# Tuning a minibinder against a helix-turn-helix regulator

The target is a helix-turn-helix transcriptional regulator from Enterobacteriaceae, possibly one domain of it.

Target sequence: MIVSDFMDEPELFALLGKKKTAVWRLRKDHGFPNPVLTYPSRYSRKAVMKWLEEGGVNRSNNLDICTIK

Starting minibinder, 93 residues: SRALRELLERVSNRYQREALRRILSLGESADEAVRVQAERARRSGELDPESPEEFRLMLIDELEMQRESIIEDPSRESDRMIADIDRALRQLN

Structure prediction before any mutation:
């Protein structure tokens, strides 16, 4: 199956239901992957899907919210 | 200038772009440009930083990403754009 390896900002925002500032916070606070290209900003689809698979926002907060010990 | 125009085109968010233009072209202080544009961005809902400092950090991040991109895919204006980015970063940091 050939699917683009990259997601631009509109596709990413639609996927996450977030806008630019929220995604920036995910990158800084919750381990969300950085863009791999710019002009326009593009993200690795694999990296985004891995982040979601690992728990998304909960991966960085699991120690505080979930009883992961 | 052509380099500044190309750099501004690379920055897709209009409030980040305007802050850069004010810093680099109009000689406005980074603190003032950030304060004004952060408030405008917040009101618009397009970019909703919680504070001018958050806007500043987002702008620094954008500039750092553009700098890397320009290095990896150079053009005729690359050297001047990098110099402009570094000048803006010195004022923002």
């Amino acid at each position: 199956m050939i699917v683009s390896d990259f997601m631009d900002e509109p596709e990413l925002f639609a996927l996450l239901g977030k806008k630019k500032t929220a995604v920036w916070r995910l990158r800084k606070d919750h381990g969300f992957p950085n863009p791999v290209l710019t002009y326009p900003s593009r993200y690795s689809r694999k990296a985004v899907m891995k982040w979601l698979e690992e728990g998304g926002v909960n991966r960085s907060n699991n120690l505080d919210i979930c009883t992961i010990k | 200038s052509r380099a500044l125009r190309e750099l501004l085109e690379r920055v897709s968010n209009r409030y980040q772009r305007e802050a850069l233009r004010r810093i680099l072209s109009l000689g406005e202080s980074a603190d003032e440009a950030v304060r004004v544009q952060a408030e405008r961005a917040r009101r618009s809902g397009e970019l909703d930083p919680e504070s001018p400092e958050e806007f500043r950090l987002m702008l620094i991040d954008e500039l750092e990403m553009q700098r890397e991109s320009i290095i990896e895919d150079p053009s005729r204006e690359s050297d001047r754009m990098i110099a402009d980015i570094d000048r803006a970063l010195r004022q923002l940091n």

The target's site includes a helical stretch carrying Lys20, Thr21, Ala22, Trp24, Arg25 and Arg27, with Lys28 alongside. Its loops add Lys18, Lys19, Pro35, Thr38 and Tyr39, and another helix supplies Glu9. The starting binder meets this largely basic surface with helix 4, the loop before it and a little of helix 1.

All structures here are computed, and each effect on binding is inferred from those models rather than measured. Each round applies one or two mutations to the template, the best design so far.

## Helix 1 and the middle of helix 4

Round 1: What do E9L and E46A do together?

Prediction: Modelled affinity falls. In the template, binder Glu9 only grazes target Tyr39, and binder Glu46 has no lasting partner. The variant cannot be placed reliably on the target. Losing two acids may weaken attraction to a basic site, but their effects cannot be separated.

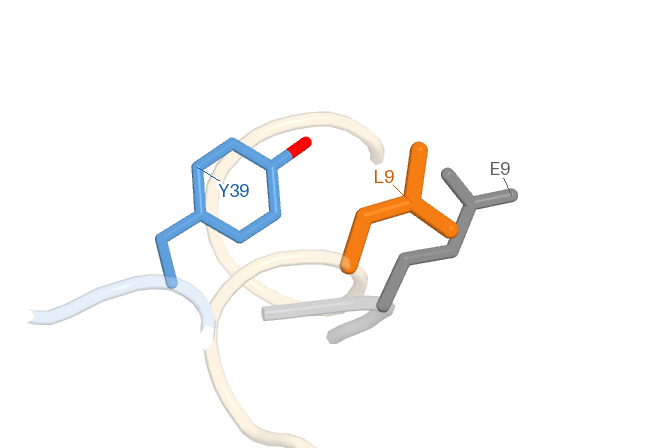
E9L beside target Tyr39, with the old side chain gray, the new one orange and the target blue. Dashes in these pictures mark polar contacts in a single prediction; some don't hold up in repeat predictions, and the text doesn't count them.

Round 2: How does M58Y, in helix 4, fare?

Prediction: Expected affinity falls steeply. Binder Met58 rests against target Thr21 and Trp24, and with tyrosine there, no convincing complex emerges. A bulky, rigid ring probably fits poorly where flexible methionine can adapt.

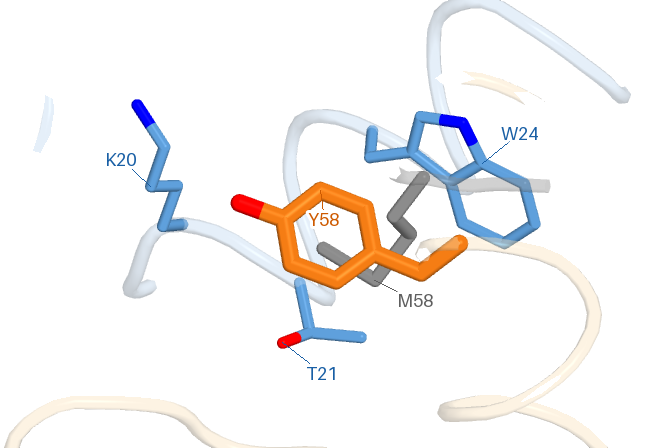
M58Y with target Lys20, Thr21 and Trp24.

Round 3: What comes of shortening a helix 4 acid with E62D?

Prediction: Computed affinity holds about level. Binder Glu62 merely brushes target Lys20, and aspartate makes no consistent contact, so there seems little to lose. The starting design remains the template.

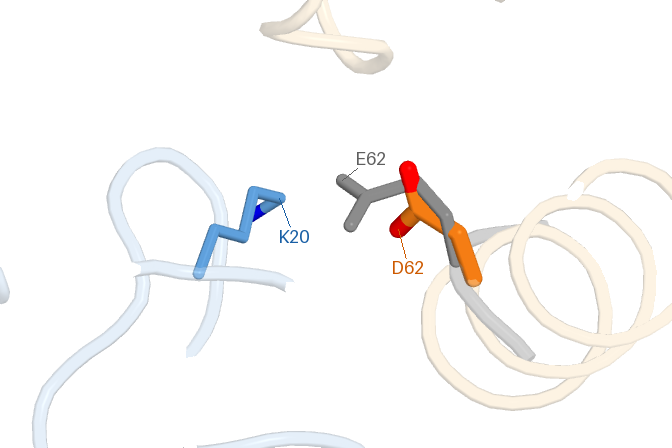
E62D near target Lys20.

## Both ends of helix 4 and the loop before it

Round 4: What if two acids trade lengths, through E9D and D48E?

Prediction: Modelled affinity rises, and both mutations enter the template. In the binder's loop, Asp48 hydrogen-bonds to target Thr21, whereas Glu48 forms a salt bridge with target Lys19, plausibly thanks to its longer reach. Binder position 9 skims target Tyr39 with either acid. This round alone cannot divide the credit.

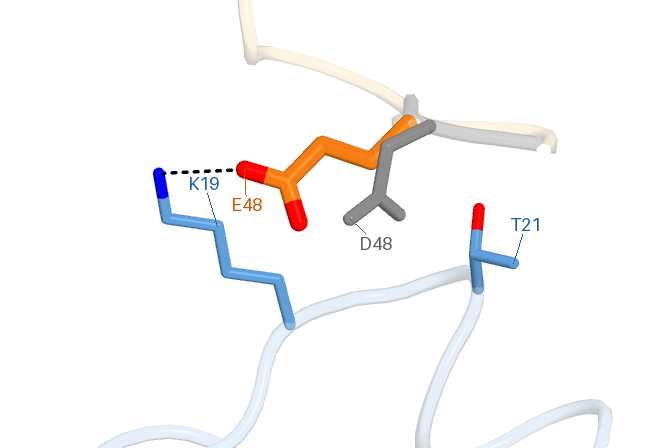
D48E with target Lys19 and Thr21.

Round 5: Where do N13D and Q66I lead?

Prediction: There is a large fall in predicted affinity. Binder position 13 has no regular partner before or after, while Ile66 gives up glutamine's light touch on target Thr38 and Tyr39. Packing also disappears between binder Asp61 and target Trp24, and between binder Ser69 and target Thr38. The pair may shift how helix 4 sits.

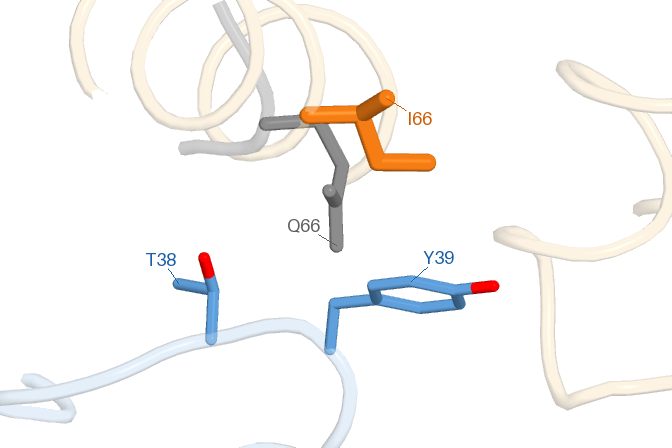
Q66I near target Thr38 and Tyr39.

Round 6: What does E54D, early in helix 4, do?

Prediction: Expected affinity falls. Like the glutamate it replaces, binder Asp54 leans on target Trp24 and pairs with target Arg25. However, binder Glu50 stops packing against that arginine, suggesting that the shorter acid disturbs an arrangement the two acids share.

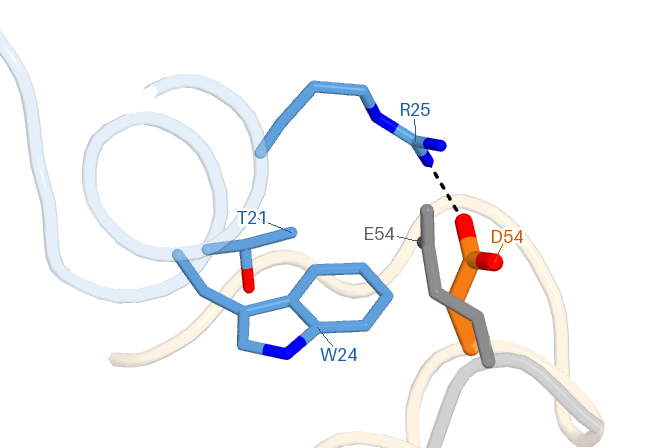
E54D with target Thr21, Trp24 and Arg25.

Round 7: And S69G, farther along the same helix?

Prediction: Computed affinity rises, so Gly69 joins the template. Binder Ser69 packs against target Thr38 and hydrogen-bonds to it, while glycine hardly reaches it. Elsewhere, binder Glu62 gains a salt bridge to target Lys20, and binder Glu48 loses its bridge to target Lys19. Removing the side chain may let the helix settle differently.

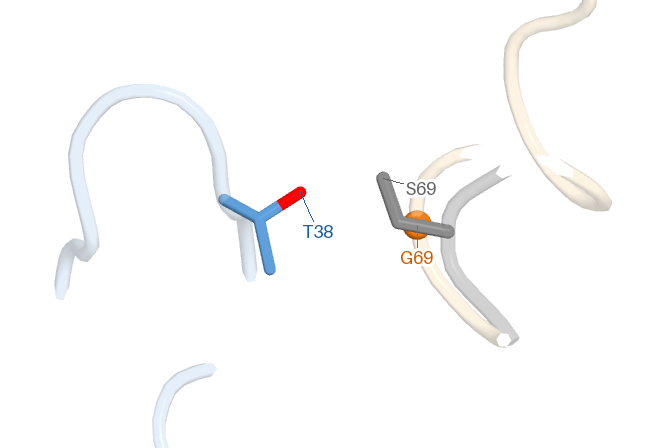
S69G beside target Thr38.

Round 8: How does E54D behave alongside R76P?

Prediction: The pair makes modelled affinity fall. Binder Asp54 retains target Trp24 and Arg25 as partners, and binder loop position 76 has no stable contact either way. Target Arg25 loses its packing with binder Glu50 and a backbone hydrogen bond with binder Glu48, which regains its bridge to target Lys19. This echoes round 6, though proline may contribute.

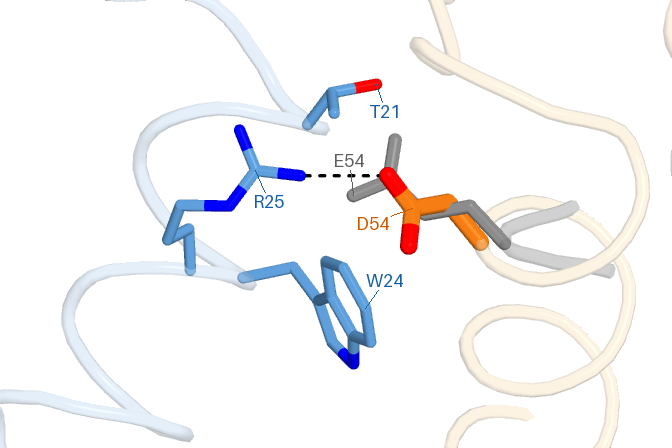
E54D among target Thr21, Trp24 and Arg25.

## Helices 1, 4 and 5

Round 9: What happens when D9E restores the original residue?

Prediction: Expected affinity falls. In the current template, binder Asp9 lies against target Tyr39 and hydrogen-bonds to it, whereas glutamate makes only glancing contact. The charge is the same, so the shorter side chain probably positions its carboxylate better.

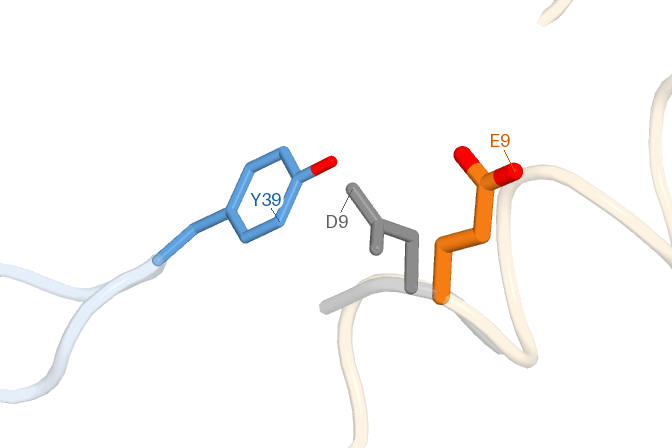
D9E next to target Tyr39.

Round 10: What about D9E combined with E54D?

Prediction: Again, computed affinity falls. Binder Glu9 loses the hydrogen bond to target Tyr39, while binder Asp54 keeps its usual partners. Target Arg25 sheds the same contacts as in round 8, and binder Asp61 loses a salt bridge to target Lys28. Neither mutation appears to compensate for the other.

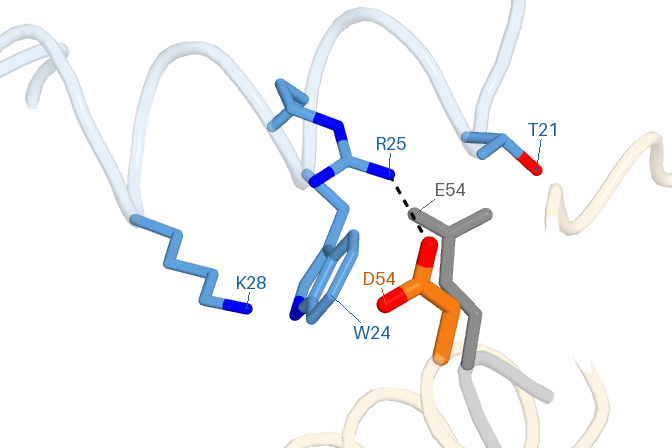
E54D with target Thr21, Trp24, Arg25 and Lys28.

Round 11: What is the effect of Q91L, in helix 5?

Prediction: Modelled affinity falls. Neither glutamine nor leucine touches the target consistently. Binder Glu48 recovers its salt bridge to target Lys19, but the contacts do not explain the decline.

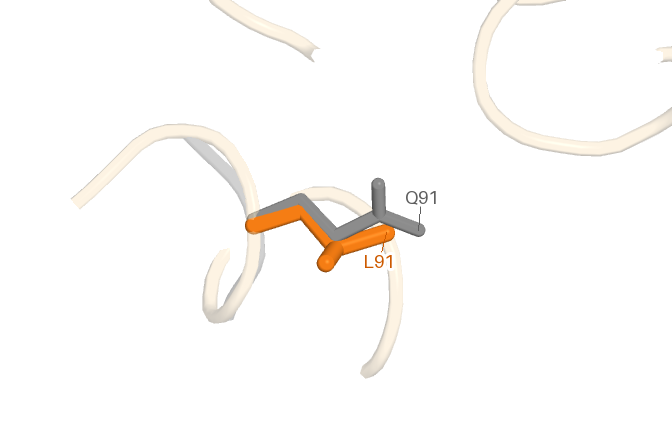
Q91L, with no target residue close enough to draw.

## The loop and helix 4 around target Thr21 and Trp24

Round 12: How does the loop respond to E48K?

Prediction: Expected affinity falls sharply. In the template, binder Glu48 makes backbone hydrogen bonds with target Thr21 and Arg25. The lysine variant finds no dependable binding arrangement, plausibly because its positive charge is repelled by target Lys19 and Arg25.

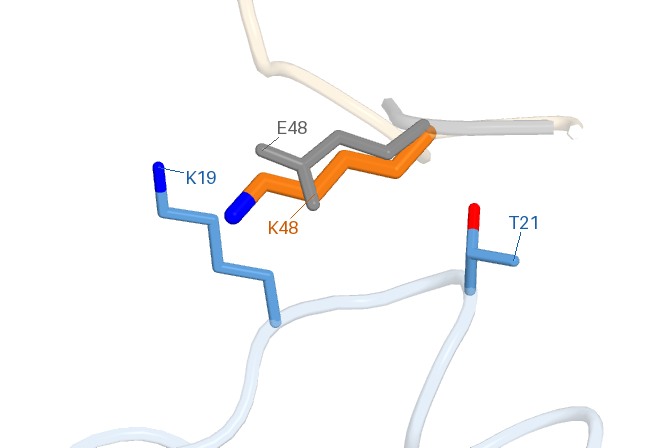
E48K, laid onto the earlier design's pose, with target Lys19 and Thr21.

Round 13: What do E54Q and L57Y bring?

Prediction: Computed affinity falls a long way. Both binder positions still touch target Trp24, but neutral Gln54 cannot keep the salt bridge to target Arg25. That arginine also loses its packing with binder Glu50 and its backbone bond with binder Glu48, which pairs with target Lys19 instead. Binder Asp9 no longer hydrogen-bonds to target Tyr39. The missing charge is a likely cause, although the larger Tyr57 could matter too.

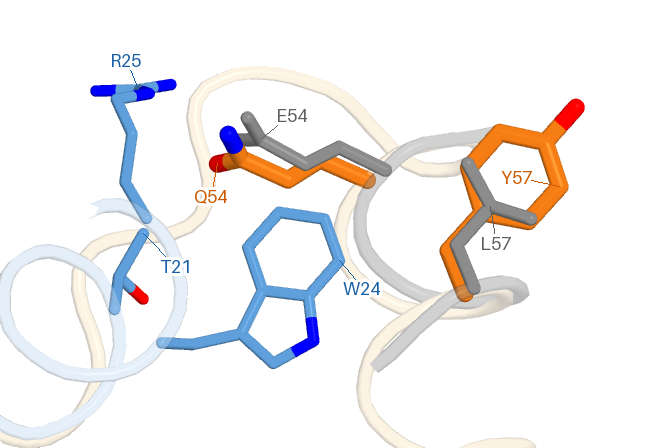
E54Q and L57Y with target Thr21, Trp24 and Arg25.

Round 14: What follows from P49A, in the loop?

Prediction: The result is a fall in modelled affinity. Binder Pro49 scarcely meets target Thr21, while Ala49 makes a backbone hydrogen bond with target Arg25. In exchange, binder Glu48 loses its own backbone bond to that arginine and leans on target Lys19, and binder Glu50 stops packing against the arginine. Proline's rigidity may help shape the loop.

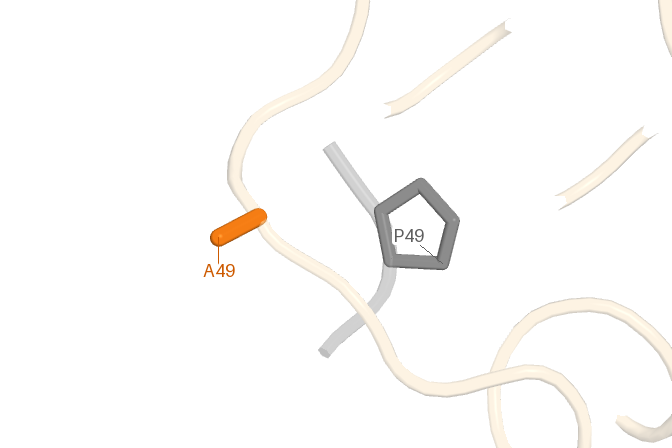
P49A, with the old binder laid onto the new pose and no target residue near enough to draw.

Round 15: How do E48A and M65Y fare as a pair?

Prediction: Expected affinity falls heavily. The template has backbone bonds from binder Glu48 to target Thr21 and Arg25, and binder Met65 against target Pro35. The variant's placement is too uncertain to read contacts from. Lost charge, added bulk or both could be responsible.

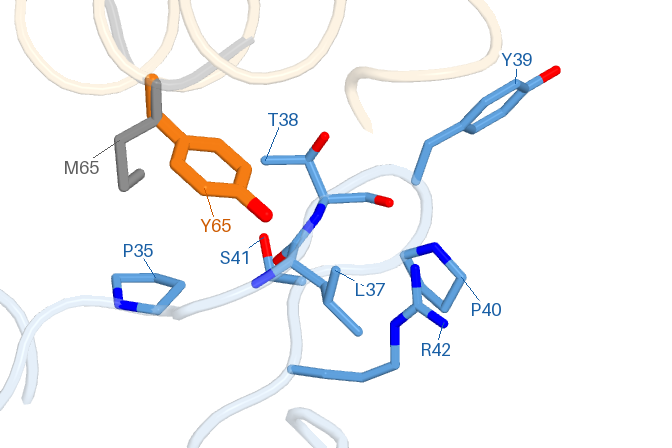
M65Y, laid onto the earlier design's pose, with target Pro35 and Leu37 through Arg42.

Round 16: What does M58D do at this basic site?

Prediction: Computed affinity falls far below the template's. Binder Met58 nestles against target Lys20, Thr21 and Trp24, and aspartate yields no trustworthy complex. Together with round 2, this suggests a need for a flexible, nonpolar side chain, despite the positive charges nearby.

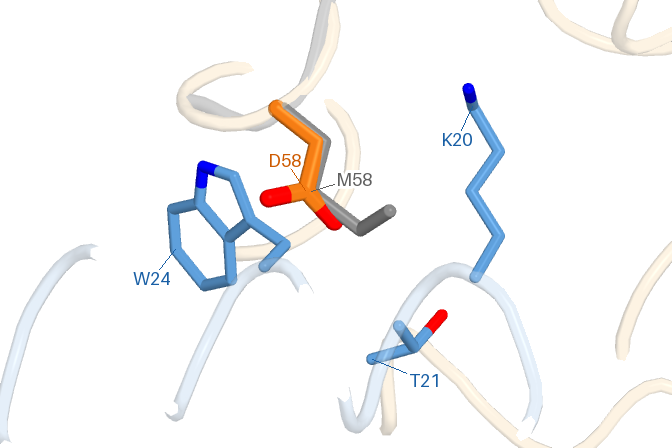
M58D, laid onto the earlier design's pose, with target Lys20, Thr21 and Trp24.

Round 17: Where do E54T and E62A take the design?

Prediction: Modelled affinity falls steeply. In the template, binder Glu54 touches target Trp24 and bridges to target Arg25, while binder Glu62 bridges to target Lys20. The variant cannot be docked with confidence. Neither replacement can form a salt bridge, a likely reason, though each one's share is unknown.

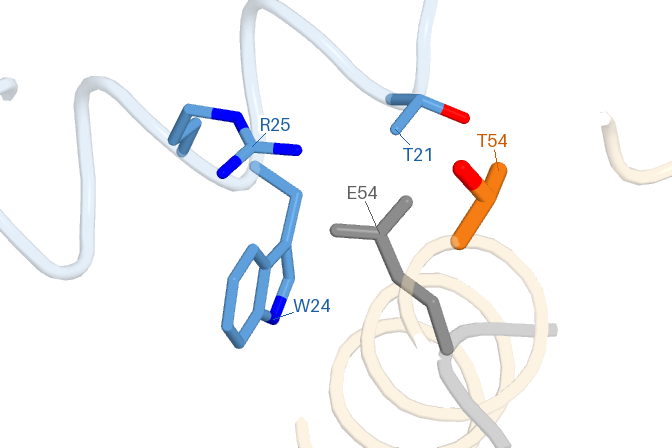
E54T with target Thr21, Trp24 and Arg25.

Round 18: What happens when E54D comes with E50L?

Prediction: Expected affinity rises, and both mutations are kept. Binder Glu50 packs and pairs with target Arg25, whereas Leu50 sits against target Thr21. Binder Asp54 still holds target Trp24 and Arg25. Binder Glu48 trades its backbone bond with that arginine for packing and a hydrogen bond at target Lys19. Binder Ser12 gains a hydrogen bond to target Glu9, and binder Met58 stops packing against target Lys20.

Every earlier E54D variant disrupts the packing of binder Glu50 against target Arg25. Leucine may remove that cost by using a different partner, but E50L is never tested alone.

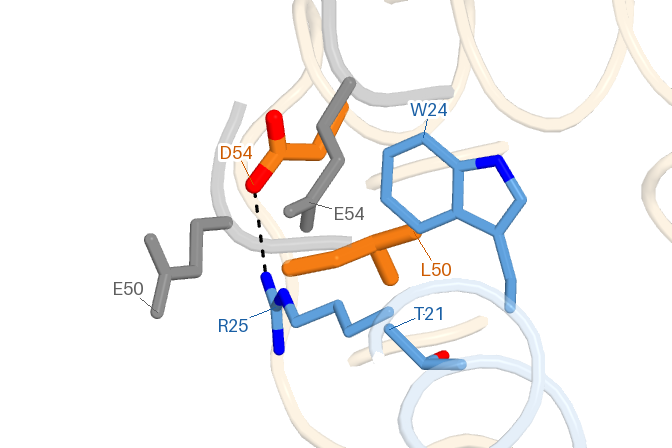
E54D and E50L with target Thr21, Trp24 and Arg25.

## The whole interface

The best design comes from round 18 and carries E9D, D48E, E50L, E54D and S69G. Its predicted affinity is far above the starting design's, and its interface is modelled with confidence.

Final sequence: SRALRELLDRVSNRYQREALRRILSLGESADEAVRVQAERARRSGELEPLSPEDFRLMLIDELEMQREGIIEDPSRESDRMIADIDRALRQLN

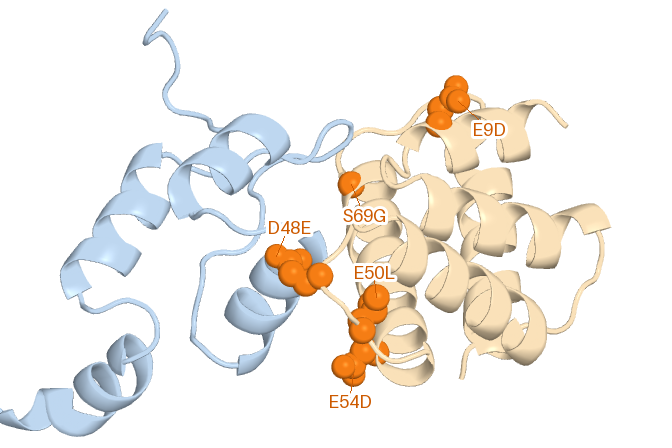
The final complex, with the target pale blue, the binder pale orange and side chains that differ from the start as orange spheres.

The predictions favor a nonpolar center surrounded by acids. Binder Leu50, Leu57 and Met58 cover target Thr21 and Trp24, while binder Met65 lies against target Arg27 and Pro35. Around them, binder Asp54, Asp61 and Glu62 pair with target Arg25, Arg27 and Lys20, respectively. Binder Glu48 hydrogen-bonds to the backbone of target Lys19, Thr21 and Ala22, and binder Asp9 and Arg10 rest on target Tyr39.

On the binder, the models prefer the short acid at 9, the long acid at 48, proline at 49, methionine at 58 and glycine at 69. At 54 they favor an acid: glutamate beside Glu50, with aspartate coming out ahead only alongside Leu50. They disfavor a positive charge at 48, a ring or an acid at 58, and combinations that strip away the acids facing the target's lysines and arginines.